Side-Chain Swaps in a Minibinder for a Coxiella burnetii DUF4143 Protein

The target is a DUF4143 domain-containing protein from Coxiella burnetii.

Target sequence: MLGNKSALIKANILKISPDTAKRYLAMFEETYLIWLVPRFGKTNETLLSPKKVYATDIGMRNIIVGFRDRGAIFENLVFMKIKNKDPQYVSTAGQEIDFFVNGTLIEVKYHKDIEGKQLEAFNSFNAKQKIVIKNYADLQKLNNVL

Starting binder sequence: SEEEKIKLIKALKYYKSRIKIKKENAKILKERQKKIKNSDDEMEKLEVKFLLEAVNQLKGEYIALYKKYAKELKAL

Co-folded model of the target and the binder:
Amino acid sequence: MLGNKSALIKANILKISPDTAKRYLAMFEETYLIWLVPRFGKTNETLLSPKKVYATDIGMRNIIVGFRDRGAIFENLVFMKIKNKDPQYVSTAGQEIDFFVNGTLIEVKYHKDIEGKQLEAFNSFNAKQKIVIKNYADLQKLNNVL
Amino acid sequence: SEEEKIKLIKALKYYKSRIKIKKENAKILKERQKKIKNSDDEMEKLEVKFLLEAVNQLKGEYIALYKKYAKELKAL
């Protein structure tokens, strides 16, 4: 799931080697501050499952000038605190949970509650620590797990 | 290669533009932070604090990328 869906830039198809294509994609991701979050799991699950794309510098102008998608921006702020800690997303029991990082399971629910099947999956997942982040006071909790 | 040069120049222009925008974002957020310093709205104070931290972090990341690719361009 994209943290803000507006930043992806379509790549043109080029007649180039696979190594050259990898280098161009790496520069593109670095230039636009795009991060790919792999799935938690065994090697095949991590390598073969889709990666979630986060663009960390999207939507900030709207926040600053008073036009904001507060939920999407809040999720971006959470991601910015953990992005350098090798986060993974969790897909279990048919549900997705936002992040697993350093043994901590994290769900972002801006002004909402985790509920239903997702809550069941969250509670059943084996993690050293579990955090639901719903507001800016909760966001400070990430300092204890980083 | 000429293709690499063109890509580096475009990236440098992009970083320079983003750095300018992040400086302006930070200025606005610092002014808001000052205006709400004595407010009872603790959640707004936290929101502004975290937004300012994020803007400064993004600015620093663009500056680092600018320096990195400016060196690479100079070596071509």

Every structure and binding outcome described here is computed, not measured.

Trial 1 applies E61->L to the starting design, and predicted binding weakens greatly. E61, in the binder's second helix, forms a salt bridge with target K83. Leucine has no charge to offer that lysine, which may be why the variant finds no reliable binding position. The starting design remains the current lead.

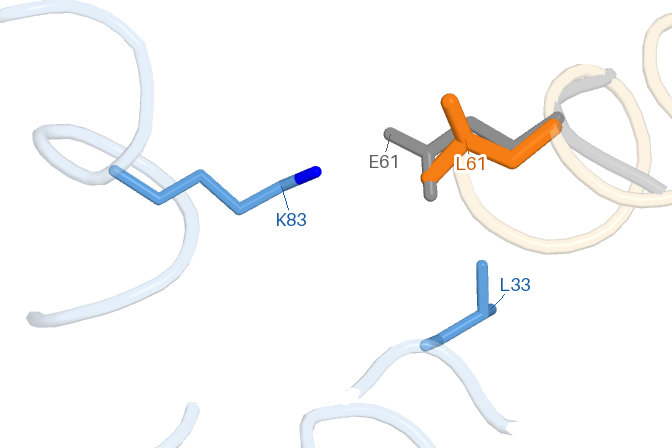
E61->L overlaid on the earlier pose near target L33 and K83, with the old side chain gray, the new one orange and target residues blue. Only one of the repeated predictions is pictured each time, with dashes for its possible hydrogen bonds; a bond that most other predictions lack is treated as absent in the text.

In trial 2, K49->E + F50->I, predicted affinity falls far below that of the current lead. Binder K49 only grazes target Q140, whereas F50 rests against target K81, Y136, L139 and Q140. The variant has no dependable placement. Losing the broad aromatic ring is a plausible cause, though the charge reversal may contribute.

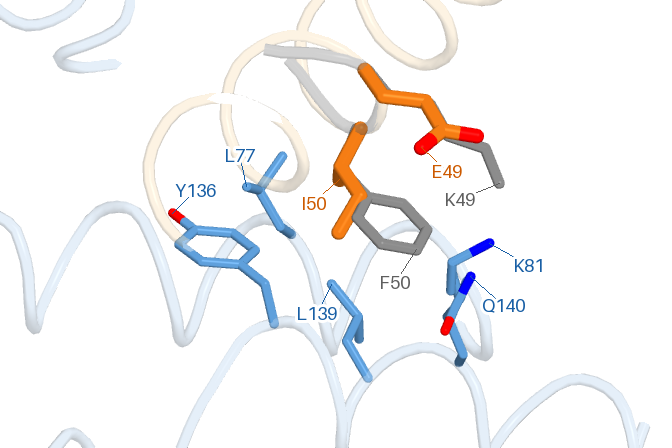
K49->E + F50->I overlaid on the earlier pose, with target K81, Y136, L139 and Q140.

Trial 3 makes A11->M + Y62->W, and the variant is predicted to outperform the current lead. In the first helix, M11 settles against target T31, which alanine hardly reached. W62 keeps the tyrosine's contacts with target L33 and D57, including the hydrogen bond to D57, and adds target Y32. Binder K7 loses target Y24, and binder Y14 loses T31. The larger side chains probably fill the interface better, but neither can take sole credit. Both carry forward.

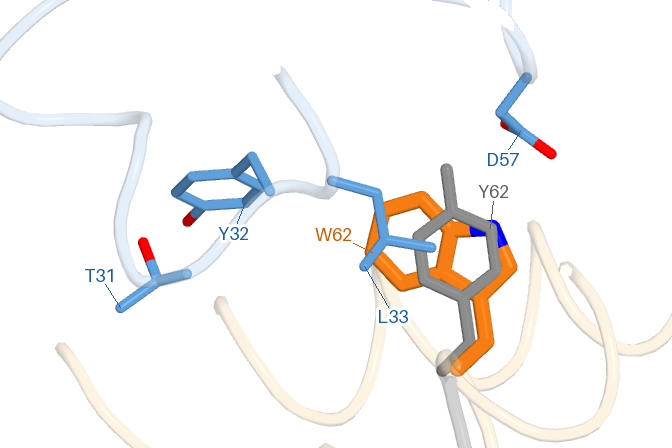
Y62->W with target T31, Y32, L33 and D57.

There is reason to expect that trial 4, K22->R + R32->F, makes binding much weaker. Binder K22 forms a salt bridge with target D57 and a hydrogen bond to its backbone, while binder R32 has no lasting contact. No credible complex emerges. Arginine keeps the charge but may fit poorly where lysine sits, and the new phenylalanine could also be responsible.

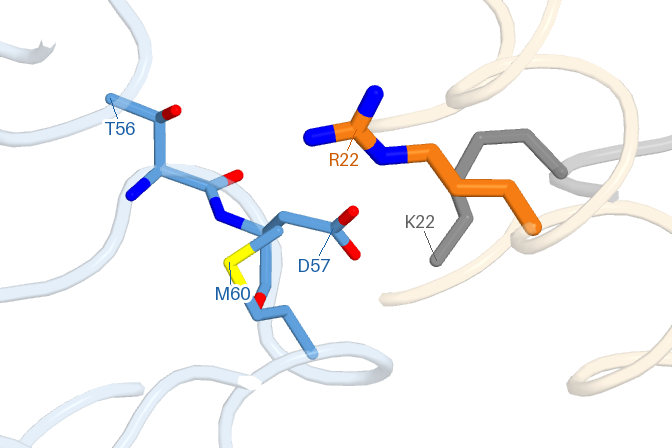
K22->R with target T56, D57 and M60.

When M11->W + I28->F is applied in trial 5, the hold on the target should weaken sharply. Binder M11 lies against target T31, and binder I28 against target I64. The variant cannot be placed with confidence, perhaps because one or both rings crowd a spot suited to a slimmer side chain.

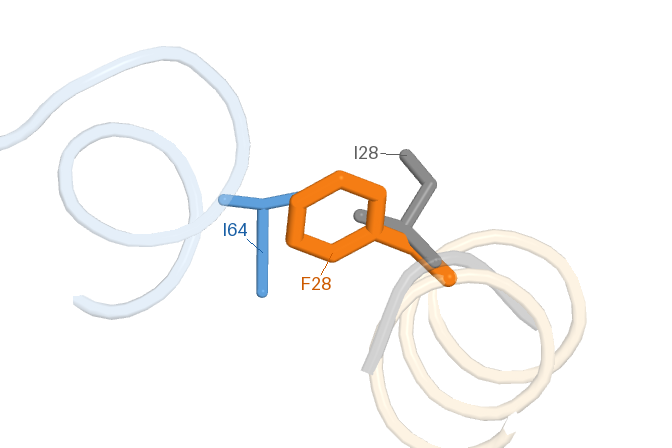
I28->F overlaid on the earlier pose beside target I64.

With R18->Q + E53->A in trial 6, predicted affinity decreases. Binder R18 pairs with target D57, and binder E53 with target K81. The neutral Q18 only brushes D57, and A53 makes no consistent contact. Packing gained by binder M43 and A54 apparently does not repay the lost salt bridges, so the current lead stays.

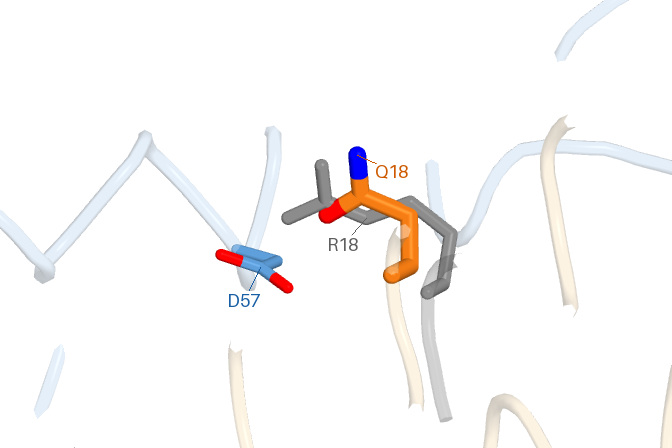
R18->Q beside target D57.

The variant in trial 7, L65->Q, is predicted to perform far worse than the current lead. Binder L65, in the second helix, leans on target L33, and with glutamine there the binding position becomes uncertain. A polar amide is probably a poor partner for that leucine.

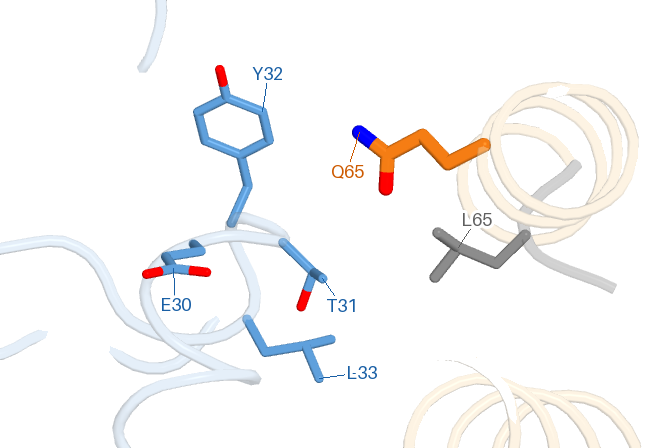
L65->Q with target E30, T31, Y32 and L33.

Trial 8, R32->K + F50->I, can be expected to make binding much weaker. Binder K32 barely reaches target F67, where arginine had no stable partner. I50 still touches target Y136 and L139 but gives up K81 and Q140, and the salt bridge from binder E53 to target K81 disappears. Isoleucine seems too small to span this patch, although the swap is not tested alone.

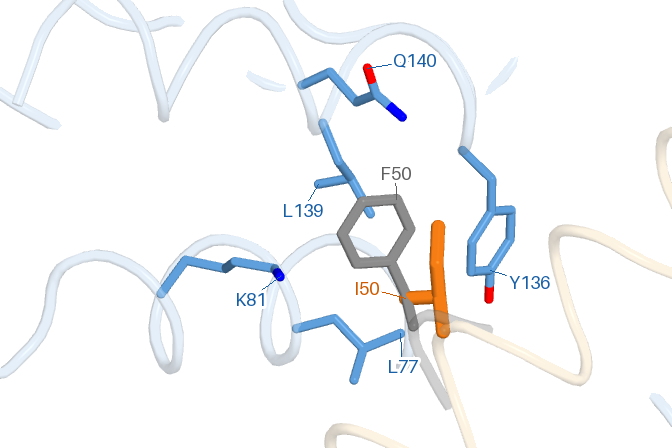
F50->I with target L77, K81, Y136, L139 and Q140.

Once Q57->E + W62->R is applied in trial 9, binding should weaken severely. Binder Q57 lies on target M80, and binder W62 covers target Y32, L33 and D57. No trustworthy arrangement is found for the variant. Each swap puts a charge against partly nonpolar surface, and either could be costly.

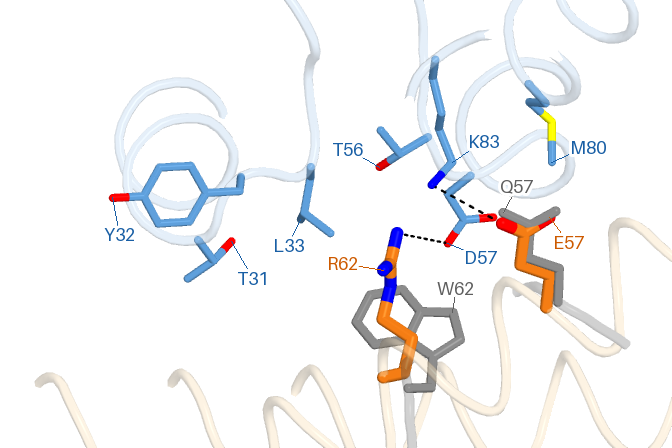
Q57->E + W62->R with target Y32, L33, D57 and M80.

Predicted affinity after trial 10, K22->V + L46->A, drops steeply. Valine cannot reproduce the salt bridge from binder K22 to target D57, and alanine removes most of the side chain with which binder L46 meets target Y136 and A137. Either loss could explain why the model no longer settles on a complex.

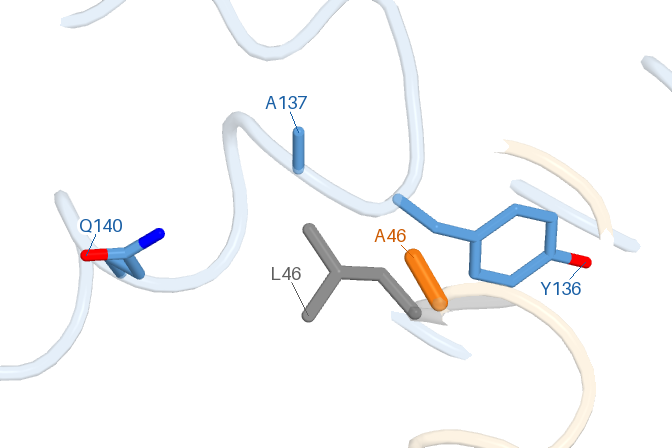
L46->A with target Y136, A137 and Q140.

In trial 11, the L51->V + A54->V variant fares far worse than the current lead in prediction. Binder L51 contacts target M60, I63 and L77, while binder A54 lightly touches M60, L77 and M80. The variant's placement is unreliable. Valine may be too short at 51 or too bulky at 54, and it favors a helix less than either original residue.

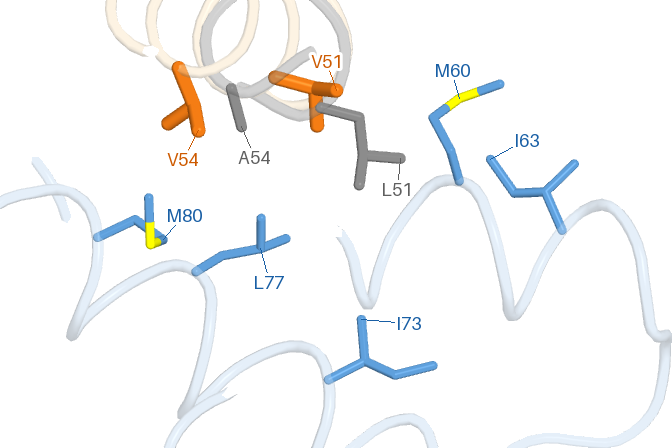
L51->V + A54->V with target M60, I63, L77 and M80.

There is reason to expect that trial 12, L51->K, makes binding stronger. The lysine gives up leucine's contacts with target M60 and L77, but still lies along target I63 and adds a hydrogen bond to its backbone. Binder V55, L58 and M43 gain contacts with target I63, M60 and Y136, respectively, while binder Y69 leaves target T31. Lysine probably suits this site because its long hydrocarbon stem can pack while its tip donates a hydrogen bond. This variant becomes the current lead.

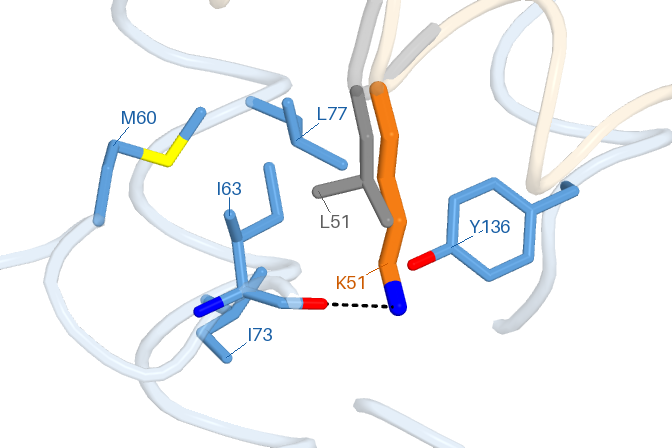
L51->K with target M60, I63, I73, L77 and Y136.

When trial 13 applies Y15->L, binding should weaken. Binder residue 15 touches target T31 as either tyrosine or leucine, so its own contact does not explain the result. The losses appear on the other helix, where binder L58, E61 and W62 stop packing against target D57, L33 and Y32, respectively. The tyrosine ring may help keep that helix seated.

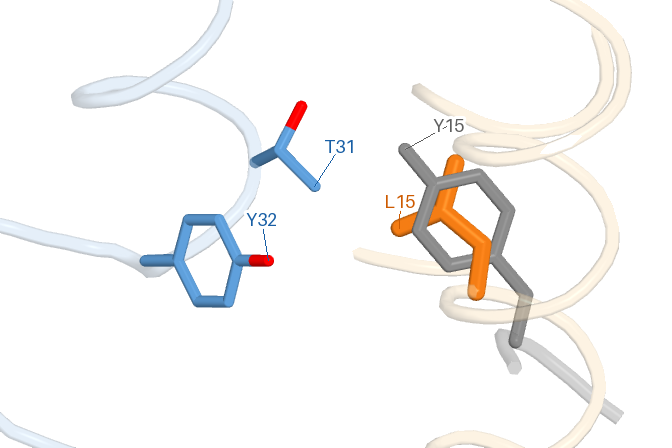
Y15->L with target T31 and Y32.

Following K10->S + E61->L in trial 14, predicted affinity declines sharply. Binder K10 has no regular partner on the target, whereas E61 rests on target L33 and pairs with target K83. The variant has no convincing binding position. Since E61->L alone did the same to the starting design, the missing salt bridge is the likelier cause.

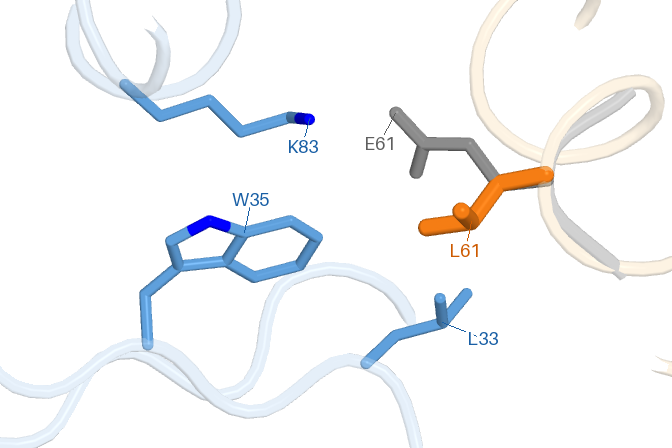
E61->L overlaid on the earlier pose, with target L33, W35 and K83.

Trial 15 makes F50->L + K51->N, and the modelled variant does far worse than the current lead. Leucine offers less surface to the patch around target Y136, and asparagine may be too short to reach the backbone of target I63 as lysine does. No well-defined complex results, and the two effects cannot be separated.

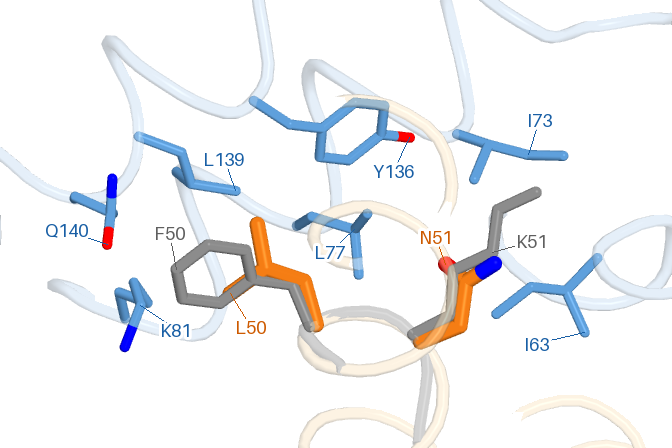
F50->L + K51->N overlaid on the earlier pose, with target I63, K81, Y136 and L139.

Trial 16, F50->M, can be expected to weaken binding greatly. Methionine is hydrophobic and flexible, yet putting it in place of the ring that meets target K81, Y136, L139 and Q140 leaves the binder without a secure position. This isolated swap suggests that the patch needs a broad, rigid face, in keeping with the isoleucine and leucine variants.

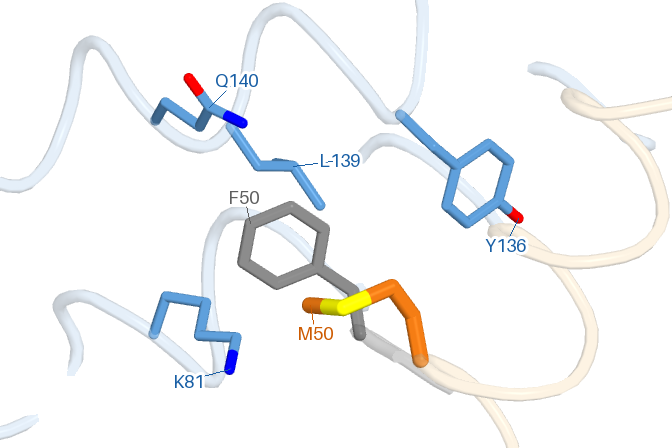
F50->M with target K81, Y136, L139 and Q140.

The best design overall carries A11->M + L51->K + Y62->W. It is predicted to bind far better than the starting design, and its interface is modelled with confidence.

Final binder sequence: SEEEKIKLIKMLKYYKSRIKIKKENAKILKERQKKIKNSDDEMEKLEVKFKLEAVNQLKGEWIALYKKYAKELKAL

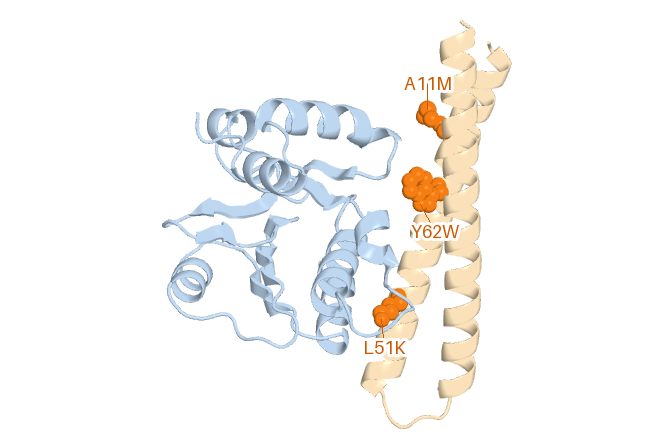
The whole final complex, with the target pale blue, the binder pale orange and the side chains that differ from the start as orange spheres.

The predictions favor a binder that combines close packing with well-placed charges. They favor phenylalanine at binder position 50 against target K81, Y136, L139 and Q140, lysine at 51 reaching the backbone of target I63, leucine at 65 on target L33, and tyrosine at 15 on target T31. Tryptophan at 62, covering target Y32, L33 and D57, is favored together with methionine at 11, although M11 is not among the final design's steady contacts. Binder I28 on target I64, L46 on target Y136 and L58 on target M60 and M80 supply further packing, but none is tested alone.

Among the charges, the clearest preference is for glutamate at binder position 61 facing target K83. Paired swaps also support keeping binder R18 and K22 beside target D57, and binder E53 beside target K81. The predictions argue against neutralizing these salt bridges, replacing the rings at 15 and 50 with aliphatic side chains, or making 65 polar. Less certainly, they disfavor adding bulky rings at 11 and 28 or shortening the side chains at 46 and 51.